The target was the MGS-like domain of the carbamoyl phosphate synthase large chain from Lactococcus lactis subsp. cremoris.

Target sequence: LHMADYGSVLFTVADEDKEETLALAKDFAEIGYSLVATAGTAAFLKENGLYVREVEKLAGGEDEEGTLVEDIRQGRVQAVVNTMGNTRASLTTATDGFRIRQEAISRGIPLFTSLDTVAAILKVMQSRSFTTKNI

Starting nanobody, numbered sequentially along the chain: AVQLQASGGGFVQPGGSLRLSCAASGFTISDYGMGWFRQAPGKEREFVSAIRVRVDYPYYADSVKGRFTISRDNSKNTVYLQMNSLRAEDTATYYCAATRSSLFRSPEAYEYWGQGTQVTVSS

Co-folded model of the target and the binder:
């Protein structure tokens, strides 16, 4: 597999979605994507054996954008998987998830907020990738 | 009434194959994640495989990946587990279950459970 040809997929998911995200992230890596994640998601994925680059949270107190937003601006992130927990804070208050979504939308980067959709897309990509490699 | 009927178990030699079926009634499987768990005597129930039925996306425990295949047939409201290259350690009672949670490896996340079907792998 050629590691440089697909770019990165950014994962930042609610705690209840981390287990399924691990399985989906493995499949993205097998296709050839690099994995990037925010701290909590990255810790979980690394603990379970994946190579994942951790990105710093967005608000460093000085509005610095040296990691995650810079990656998005430079076109290094090809897709964002961002799921929200059912907590009231997730529904009403701006967080790293909110800022990530704003930046993805402004840059036209695909944003997936449902693991059903991510699984459906991976199913299609796996079919095409497998067929192409066997020719 | 909601029911899950697991069937297809039996006795098989090491290296053999079996196909388990889980027929659901009282609900439509396409709205659920469907899972298979197994339990040997004196052990905790452990995750084997699950499928996001709507999108036909399977998940497997590491111990069965490459040997077992989960599939679904929406027209029959049924999921299947094709078990190949069976080993003695696969001997267990196999249970199917349904969940709407992404915590598909946790038995506690499943709201409906079927009766088990026995799989015995022995010489």
């Amino acid at each position: 597999l050629h590691m440089a040809d697909y770019g990165s997929v950014l994962f930042t998911v609610a705690d209840e979605d981390k287990e399924e995200t691990l399985a989906l992230a493995k499949d993205f890596a097998e296709i050839g994507y690099s994995l990037v994640a925010t701290a909590g998601t990255a810790a979980f994925l690394k603990e379970n054996g994946l190579y994942v680059r951790e990105v710093e949270k967005l608000a460093g107190g000085e509005d610095e954008e040296g990691t995650l937003v810079e990656d998005i601006r430079q076109g290094r992130v090809q897709a964002v998987v961002n799921t929200m927990g059912n907590t009231r804070a997730s529904l009403t208050t701006a967080t790293d998830g909110f800022r990530i979504r704003q930046e993805a939308i402004s840059r036209g980067i695909p944003l997936f907020t449902s693991l059903d959709t991510v699984a459906a897309i991976l199913k299609v990509m796996q079919s095409r990738s497998f067929t192409t490699k066997n020719i | 009434a909601v029911q899950l009927q697991a069937s297809g178990g039996g006795f098989v030699q090491p290296g053999g194959s079996l196909r388990l079926s889980c027929a659901a009634s009282g609900f439509t499987i396409s709205d659920y994640g469907m899972g298979w768990f197994r339990q040997a005597p004196g052990k905790e129930r452990e995750f084997v495989s699950a499928i996001r039925v709507r999108v036909d996306y399977p998940y497997y425990a590491d111990s069965v990946k490459g040997r077992f295949t989960i599939s679904r047939d929406n027209s029959k409201n049924t999921v299947y587990l094709q078990m190949n290259s069976l080993r003695a350690e696969d001997t267990a009672t196999y249970y199917c279950a349904a969940t709407r949670s992404s915590l598909f490896r946790s038995p506690e996340a499943y709201e409906y459970w079927g009766q088990g079907t026995q799989v015995t792998v022995s010489s």

All structures and effects on binding were computed, not measured, and may be mistaken.

## Mutant 1

The starting binder was the first template, and its Arg52 was changed to Ile, Tyr57 to Asn, Tyr59 to Leu and Ser106 to Tyr. On the target, Arg52 had formed salt bridges with Glu20 and Asp116, while Ser106 had grazed Glu19. Tyr57 and Tyr59 had both rested on target Leu24, hydrogen bonding to Asp27 and Glu20, respectively.

The modelled interface deteriorated sharply, and the binder could not be placed reliably. Losing a positive charge and two aromatic rings probably removed both polar pairing and nonpolar packing.

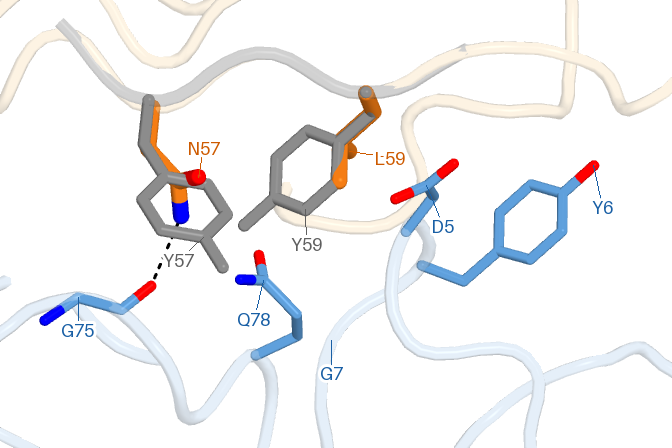
Tyr57 to Asn and Tyr59 to Leu (old side chains gray, new orange), with the template overlaid on the new pose near target Asp5, Tyr6 and Gln78 (blue). In every panel, a dashed line is a polar contact in that particular model; the description keeps to bonds found in a majority of the models.

## Mutant 2

In the binder's CDR3 loop, Phe104 to Leu was paired with Arg105 to Gly. The ring had lain against target Glu20, and the arginine had held target Glu19 through a salt bridge and a backbone hydrogen bond.

A large deterioration of the modelled interface followed, leaving no trustworthy pose. Leucine may have covered less surface than the ring, and glycine may have loosened the loop.

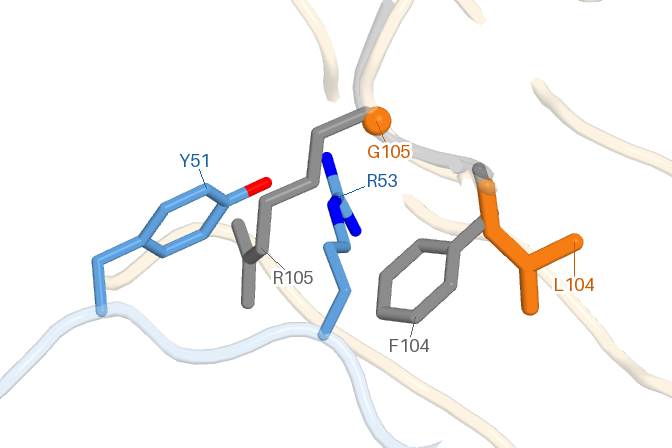
Phe104 to Leu and Arg105 to Gly, with the template overlaid, near target Tyr51 and Arg53.

## Mutant 3

This binder carried Arg52 to Tyr, Tyr57 to Trp, Ser102 to Lys and Leu103 to Asn. Arg52 and Tyr57 had engaged the target's Glu20, Asp116 and Asp27. Ser102 had hydrogen bonded to target Asp17 and the backbone of Glu16, a residue that Leu103 also touched.

The modelled interface deteriorated greatly. New contacts were uncertain, but tyrosine cannot replace arginine's salt bridges, and lysine was perhaps too long to reproduce serine's bonds.

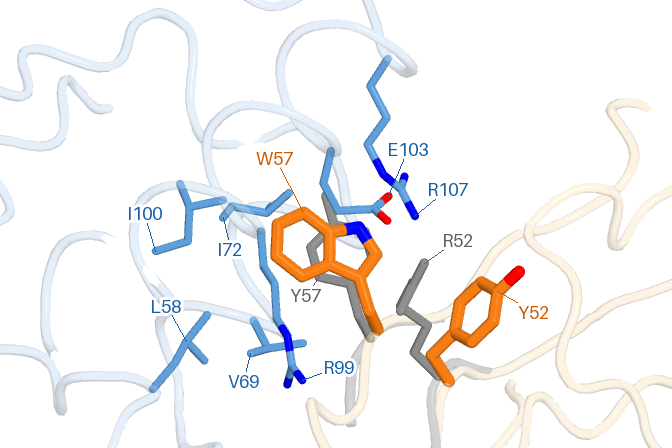
Tyr57 to Trp and Arg52 to Tyr, with the template overlaid, near target Ile72, Arg99 and Glu103.

## Mutant 4

Binder Phe104, which lay against target Glu20, was changed to Tyr, and Ser106, at the edge of target Glu19, to Lys.

The modelled interface improved, and this mutant became the template. Tyr104 kept the packing on Glu20, and Lys106 only brushed Glu19, so these contacts did not explain the gain. Longer-range attraction between lysine and the acidic surface was one possibility.

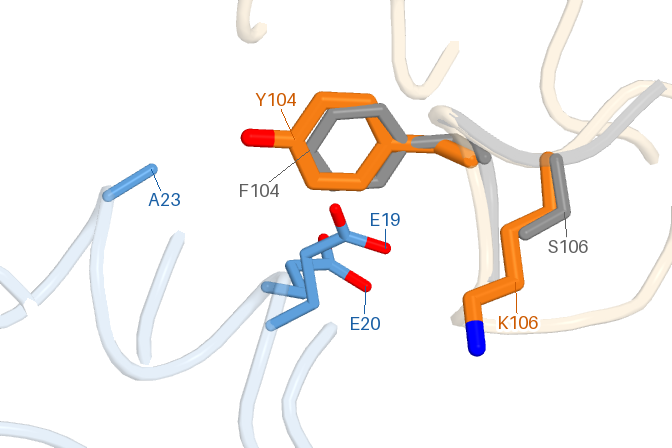
Phe104 to Tyr and Ser106 to Lys beside target Glu19, Glu20 and Ala23.

## Mutant 5

Arg52 to Asn and Tyr104 to Lys altered two binder residues that had met target Glu20, the arginine also reaching Leu115 and Asp116.

Together they caused the modelled interface to deteriorate severely, with no dependable pose. Asparagine, short and neutral, presumably could not span the two carboxylates, and lysine lacked the ring's flat packing face.

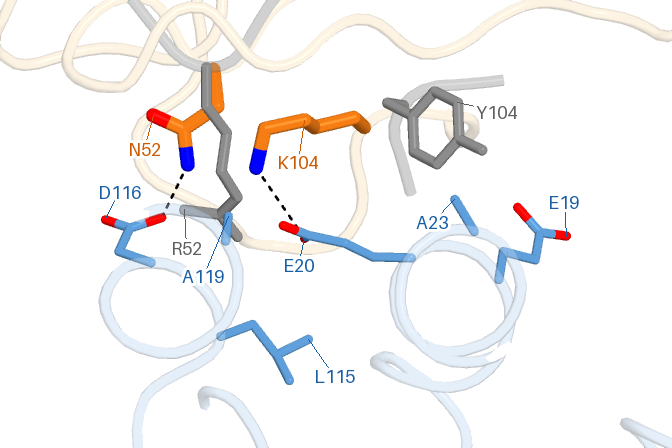
Arg52 to Asn and Tyr104 to Lys with target Glu20, Leu115 and Asp116.

## Mutant 6

The binder mutations were Pro58 to Glu, Leu103 to Arg, Arg105 to Leu and Lys106 to Ser. Leu103 had leaned on target Glu16 and Arg105 on Glu19, whereas Pro58 and Lys106 had only skimmed target Lys123 and Glu19, respectively.

The modelled interface deteriorated markedly, and the binder's position was unresolved. Reduced net positive charge near an acidic site, or loss of proline's rigidity between the binder's Tyr57 and Tyr59, may have contributed.

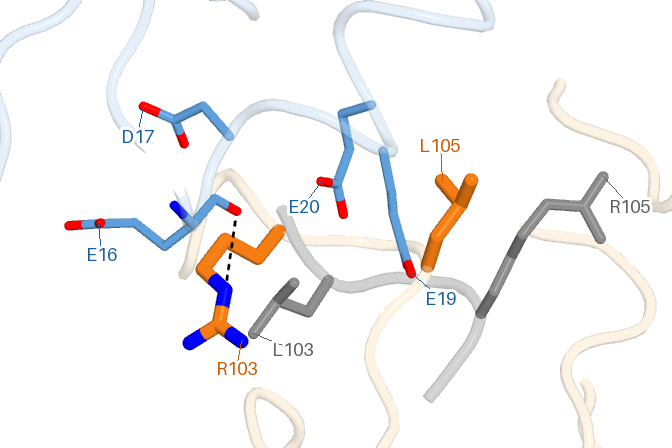
Leu103 to Arg and Arg105 to Leu with target Glu16, Asp17, Glu19 and Glu20.

## Mutant 7

Binder Arg52, the partner of target Glu20 and Asp116, was changed to Trp, and Ser102, bonded to target Glu16 and Asp17, to Met.

The result was a steep deterioration of the modelled interface. No credible pose emerged, plausibly because bulky, largely nonpolar side chains left the target's acidic groups without partners.

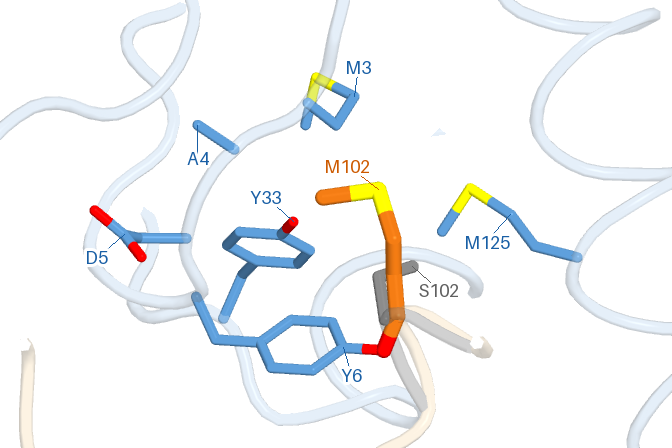
Ser102 to Met, with the template overlaid, near target Met3, Tyr6 and Tyr33.

## Mutant 8

This binder combined Val55 to Trp, Tyr57 to Glu, Pro58 to Ile and Ser102 to Arg. Val55 had sat on target Ala119 and Ala120, and Tyr57 among Leu24, Ala119, Leu122 and Lys123. Pro58 had grazed target Lys123, and Ser102 had bonded to Glu16 and Asp17.

The modelled interface deteriorated heavily, and contacts could not be assigned. Among several possible causes, glutamate would have put a negative charge on a nonpolar patch beside target Asp27.

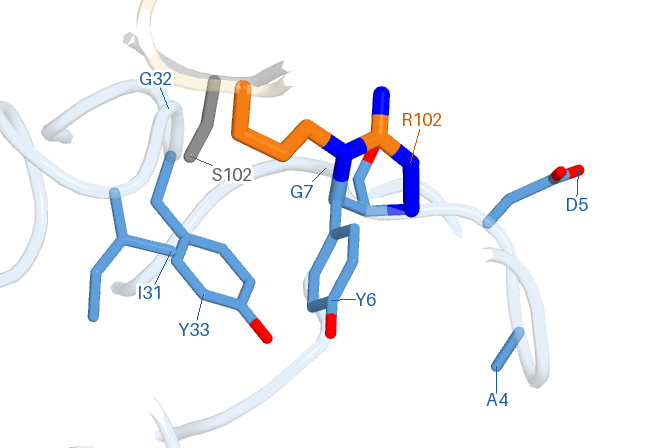
Ser102 to Arg, with the template overlaid, near target Asp5, Tyr6 and Tyr33.

## Mutant 9

Ser101 to Lys and Leu103 to Arg added positive charge to the binder's CDR3. The serine had made no lasting contact, and the leucine had touched target Glu16.

The modelled interface deteriorated. Lys101 found no steady partner, Arg103 still lay against Glu16, and the backbones of binder Tyr104 and Arg105 gained hydrogen bonds to target Glu19. These contacts did not account for the decline.

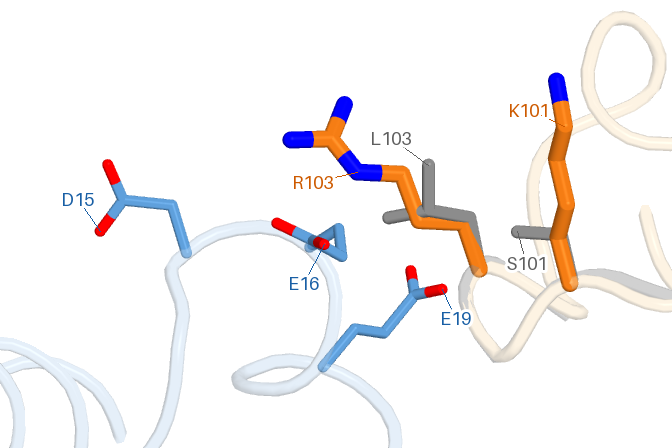
Leu103 to Arg and Ser101 to Lys with target Asp15, Glu16 and Glu19.

## Mutant 10

Binder Asp56 and Arg105 were each changed to Tyr. Asp56 had held target Lys123 by a salt bridge and a backbone hydrogen bond, and Arg105 had rested against target Glu19.

Deterioration of the modelled interface was pronounced, and the pose was uncertain. The rings may have been hard to accommodate where the loops approached the target.

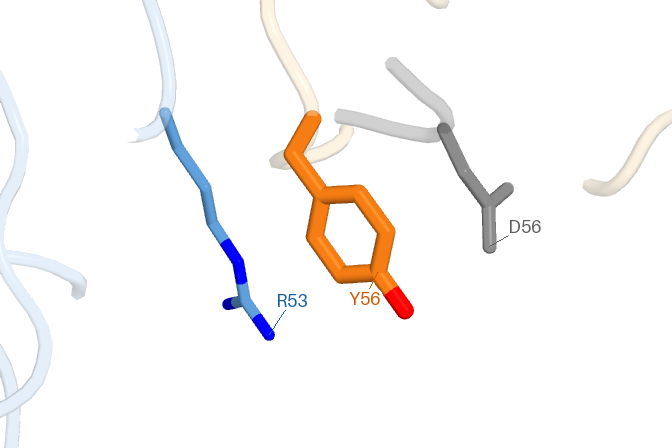
Asp56 to Tyr, with the template overlaid, near target Arg53.

## Mutant 11

Val55 to Tyr and Leu103 to Asn replaced aliphatic binder residues, the first in contact with target Ala119 and Ala120, the second with Glu16.

Here the modelled interface deteriorated substantially, with no reliable placement. A helix face lined with alanines allows close approach, which perhaps left room for valine but not tyrosine.

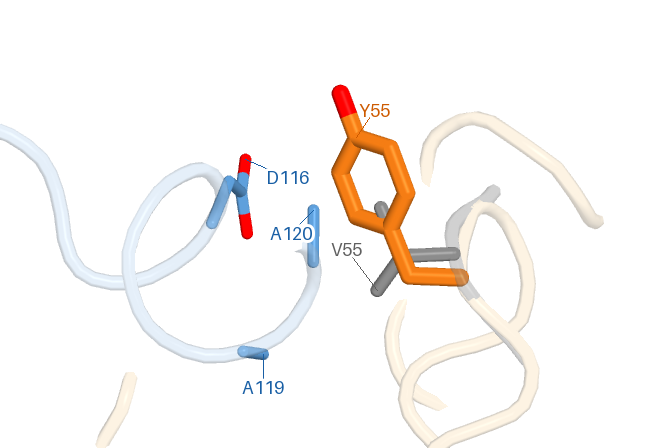
Val55 to Tyr with target Asp116, Ala119 and Ala120.

## Mutant 12

Ser102 to Tyr accompanied Leu103 to Asn in the binder. Both original residues had contacted target Glu16, and the serine had also met Asp17 and Glu20.

The modelled interface deteriorated drastically. Although no pose was dependable, tyrosine would probably have held its hydroxyl too far out to make serine's close hydrogen bonds.

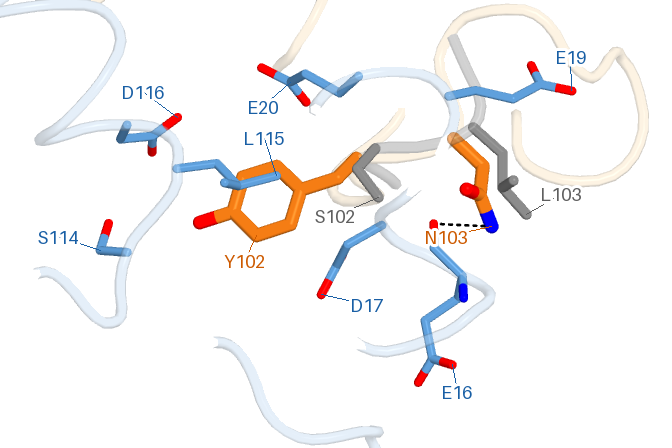
Ser102 to Tyr and Leu103 to Asn with target Glu16, Asp17, Glu20 and Leu115.

## Mutant 13

The binder received Gly33 to Ile, Tyr104 to Phe, Glu108 to Ser and Glu111 to Asp. Only Tyr104 had made a persistent contact, with target Glu20.

The modelled interface was essentially unchanged, and the template was retained. Phe104 still covered Glu20, which Ile33 now brushed. Binder Ser102 traded its hydrogen bond to target Glu16 for one to Glu20, Leu103 shifted from Glu16 to Glu19, and Arg105 bonded to the Glu19 backbone. Gains and losses may have cancelled.

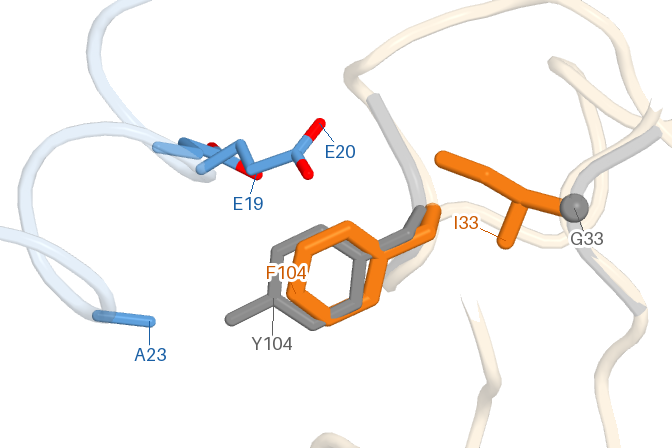
Tyr104 to Phe and Gly33 to Ile with target Glu19, Glu20 and Ala23.

## Mutant 14

Gly33 to Ile and Tyr104 to Phe were combined with Asp56 to Gly and Leu103 to Arg. Binder Asp56 had paired with target Lys123, Leu103 had touched Glu16, and Tyr104 had touched Glu20, while Gly33 had lacked a partner.

This combination improved the modelled interface and became the template. Gly56 lost the salt bridge but kept the backbone bond to Lys123. Phe104 stayed on Glu20, Ile33 grazed it, and Arg103 lightly touched target Asp15, Glu16 and Glu19. Binder Val55 gained packing on target Asp116 and a backbone bond to Lys123, although framework Arg72 came near that lysine's like charge.

Glycine may have let CDR2 settle against the helix, and the more positive net charge may have suited the site, but no mutation was tested alone.

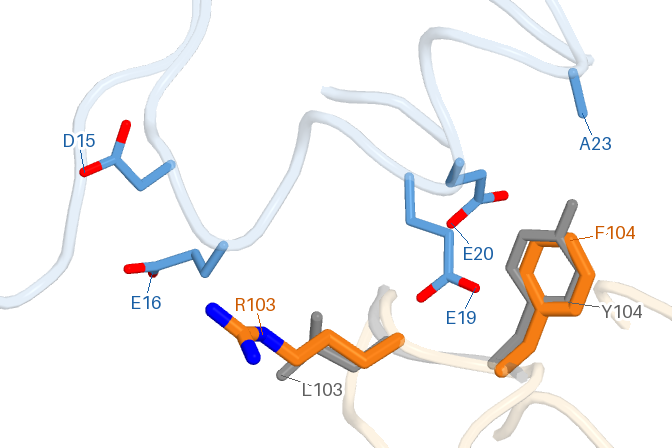
Tyr104 to Phe and Leu103 to Arg with target Asp15, Glu16, Glu19 and Glu20.

## Mutant 15

Binder Arg100 and Arg105 were both changed to Ser. The former had lacked a stable contact, and the latter had lain against target Glu19.

A slight improvement in the modelled interface resulted, and both mutations were kept. Ser105 hydrogen bonded to Glu19 through both backbone and side chain, and binder Phe104 gained packing there. The smaller residue may have allowed a closer fit, although the contribution of position 100 was not separated.

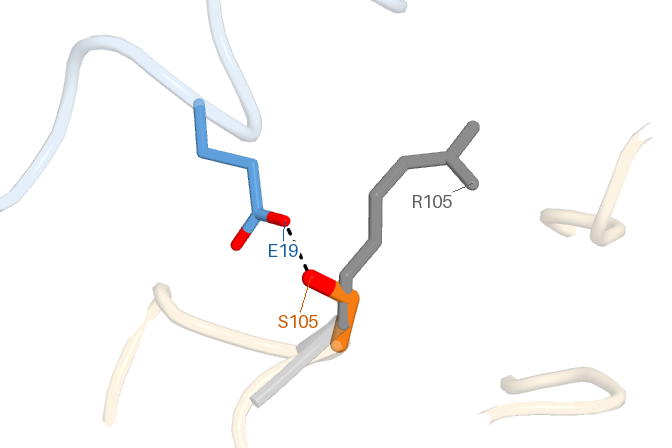
Arg105 to Ser beside target Glu19.

## Final design

Mutant 15 was the best overall, with a confidently modelled interface that was greatly improved over the start. It carried Gly33 to Ile, Asp56 to Gly, Arg100 to Ser, Leu103 to Arg, Arg105 to Ser and Ser106 to Lys.

Final sequence: AVQLQASGGGFVQPGGSLRLSCAASGFTISDYIMGWFRQAPGKEREFVSAIRVRVGYPYYADSVKGRFTISRDNSKNTVYLQMNSLRAEDTATYYCAATSSSRFSKPEAYEYWGQGTQVTVSS

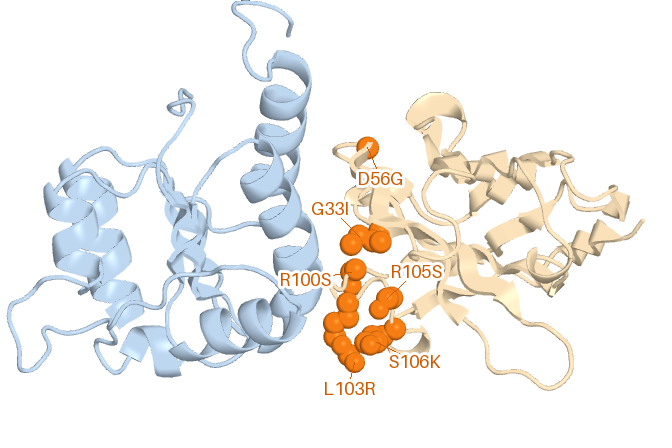
The final complex, with the target pale blue, the binder pale orange and side chains differing from the start as orange spheres.

In the binder's CDR2, the predictions favored arginine at 52 to bridge target Glu20 and Asp116, with Arg54 also pairing with Asp116 in the final model. Tyrosines at 57 and 59 covered target Leu24 while bonding to Asp27 and Glu20. A compact Val55 fitted against target Ala119 and Ala120, and both it and Gly56 held Lys123 through the backbone.

In CDR3, the predictions favored small hydrogen-bonding residues against the target's acidic helix, with Ser102 at Glu16 and Asp17 and, more tentatively, Ser105 at Glu19. Either Phe or Tyr at 104 supplied a ring to cover target Glu20.

Disfavored combinations replaced binder Arg52 or the two tyrosines, put bulky residues at 55, 56 or 102, or removed the ring at 104, although individual effects were never isolated. Despite the site's acidity, extra positive charge did not reliably improve predicted binding.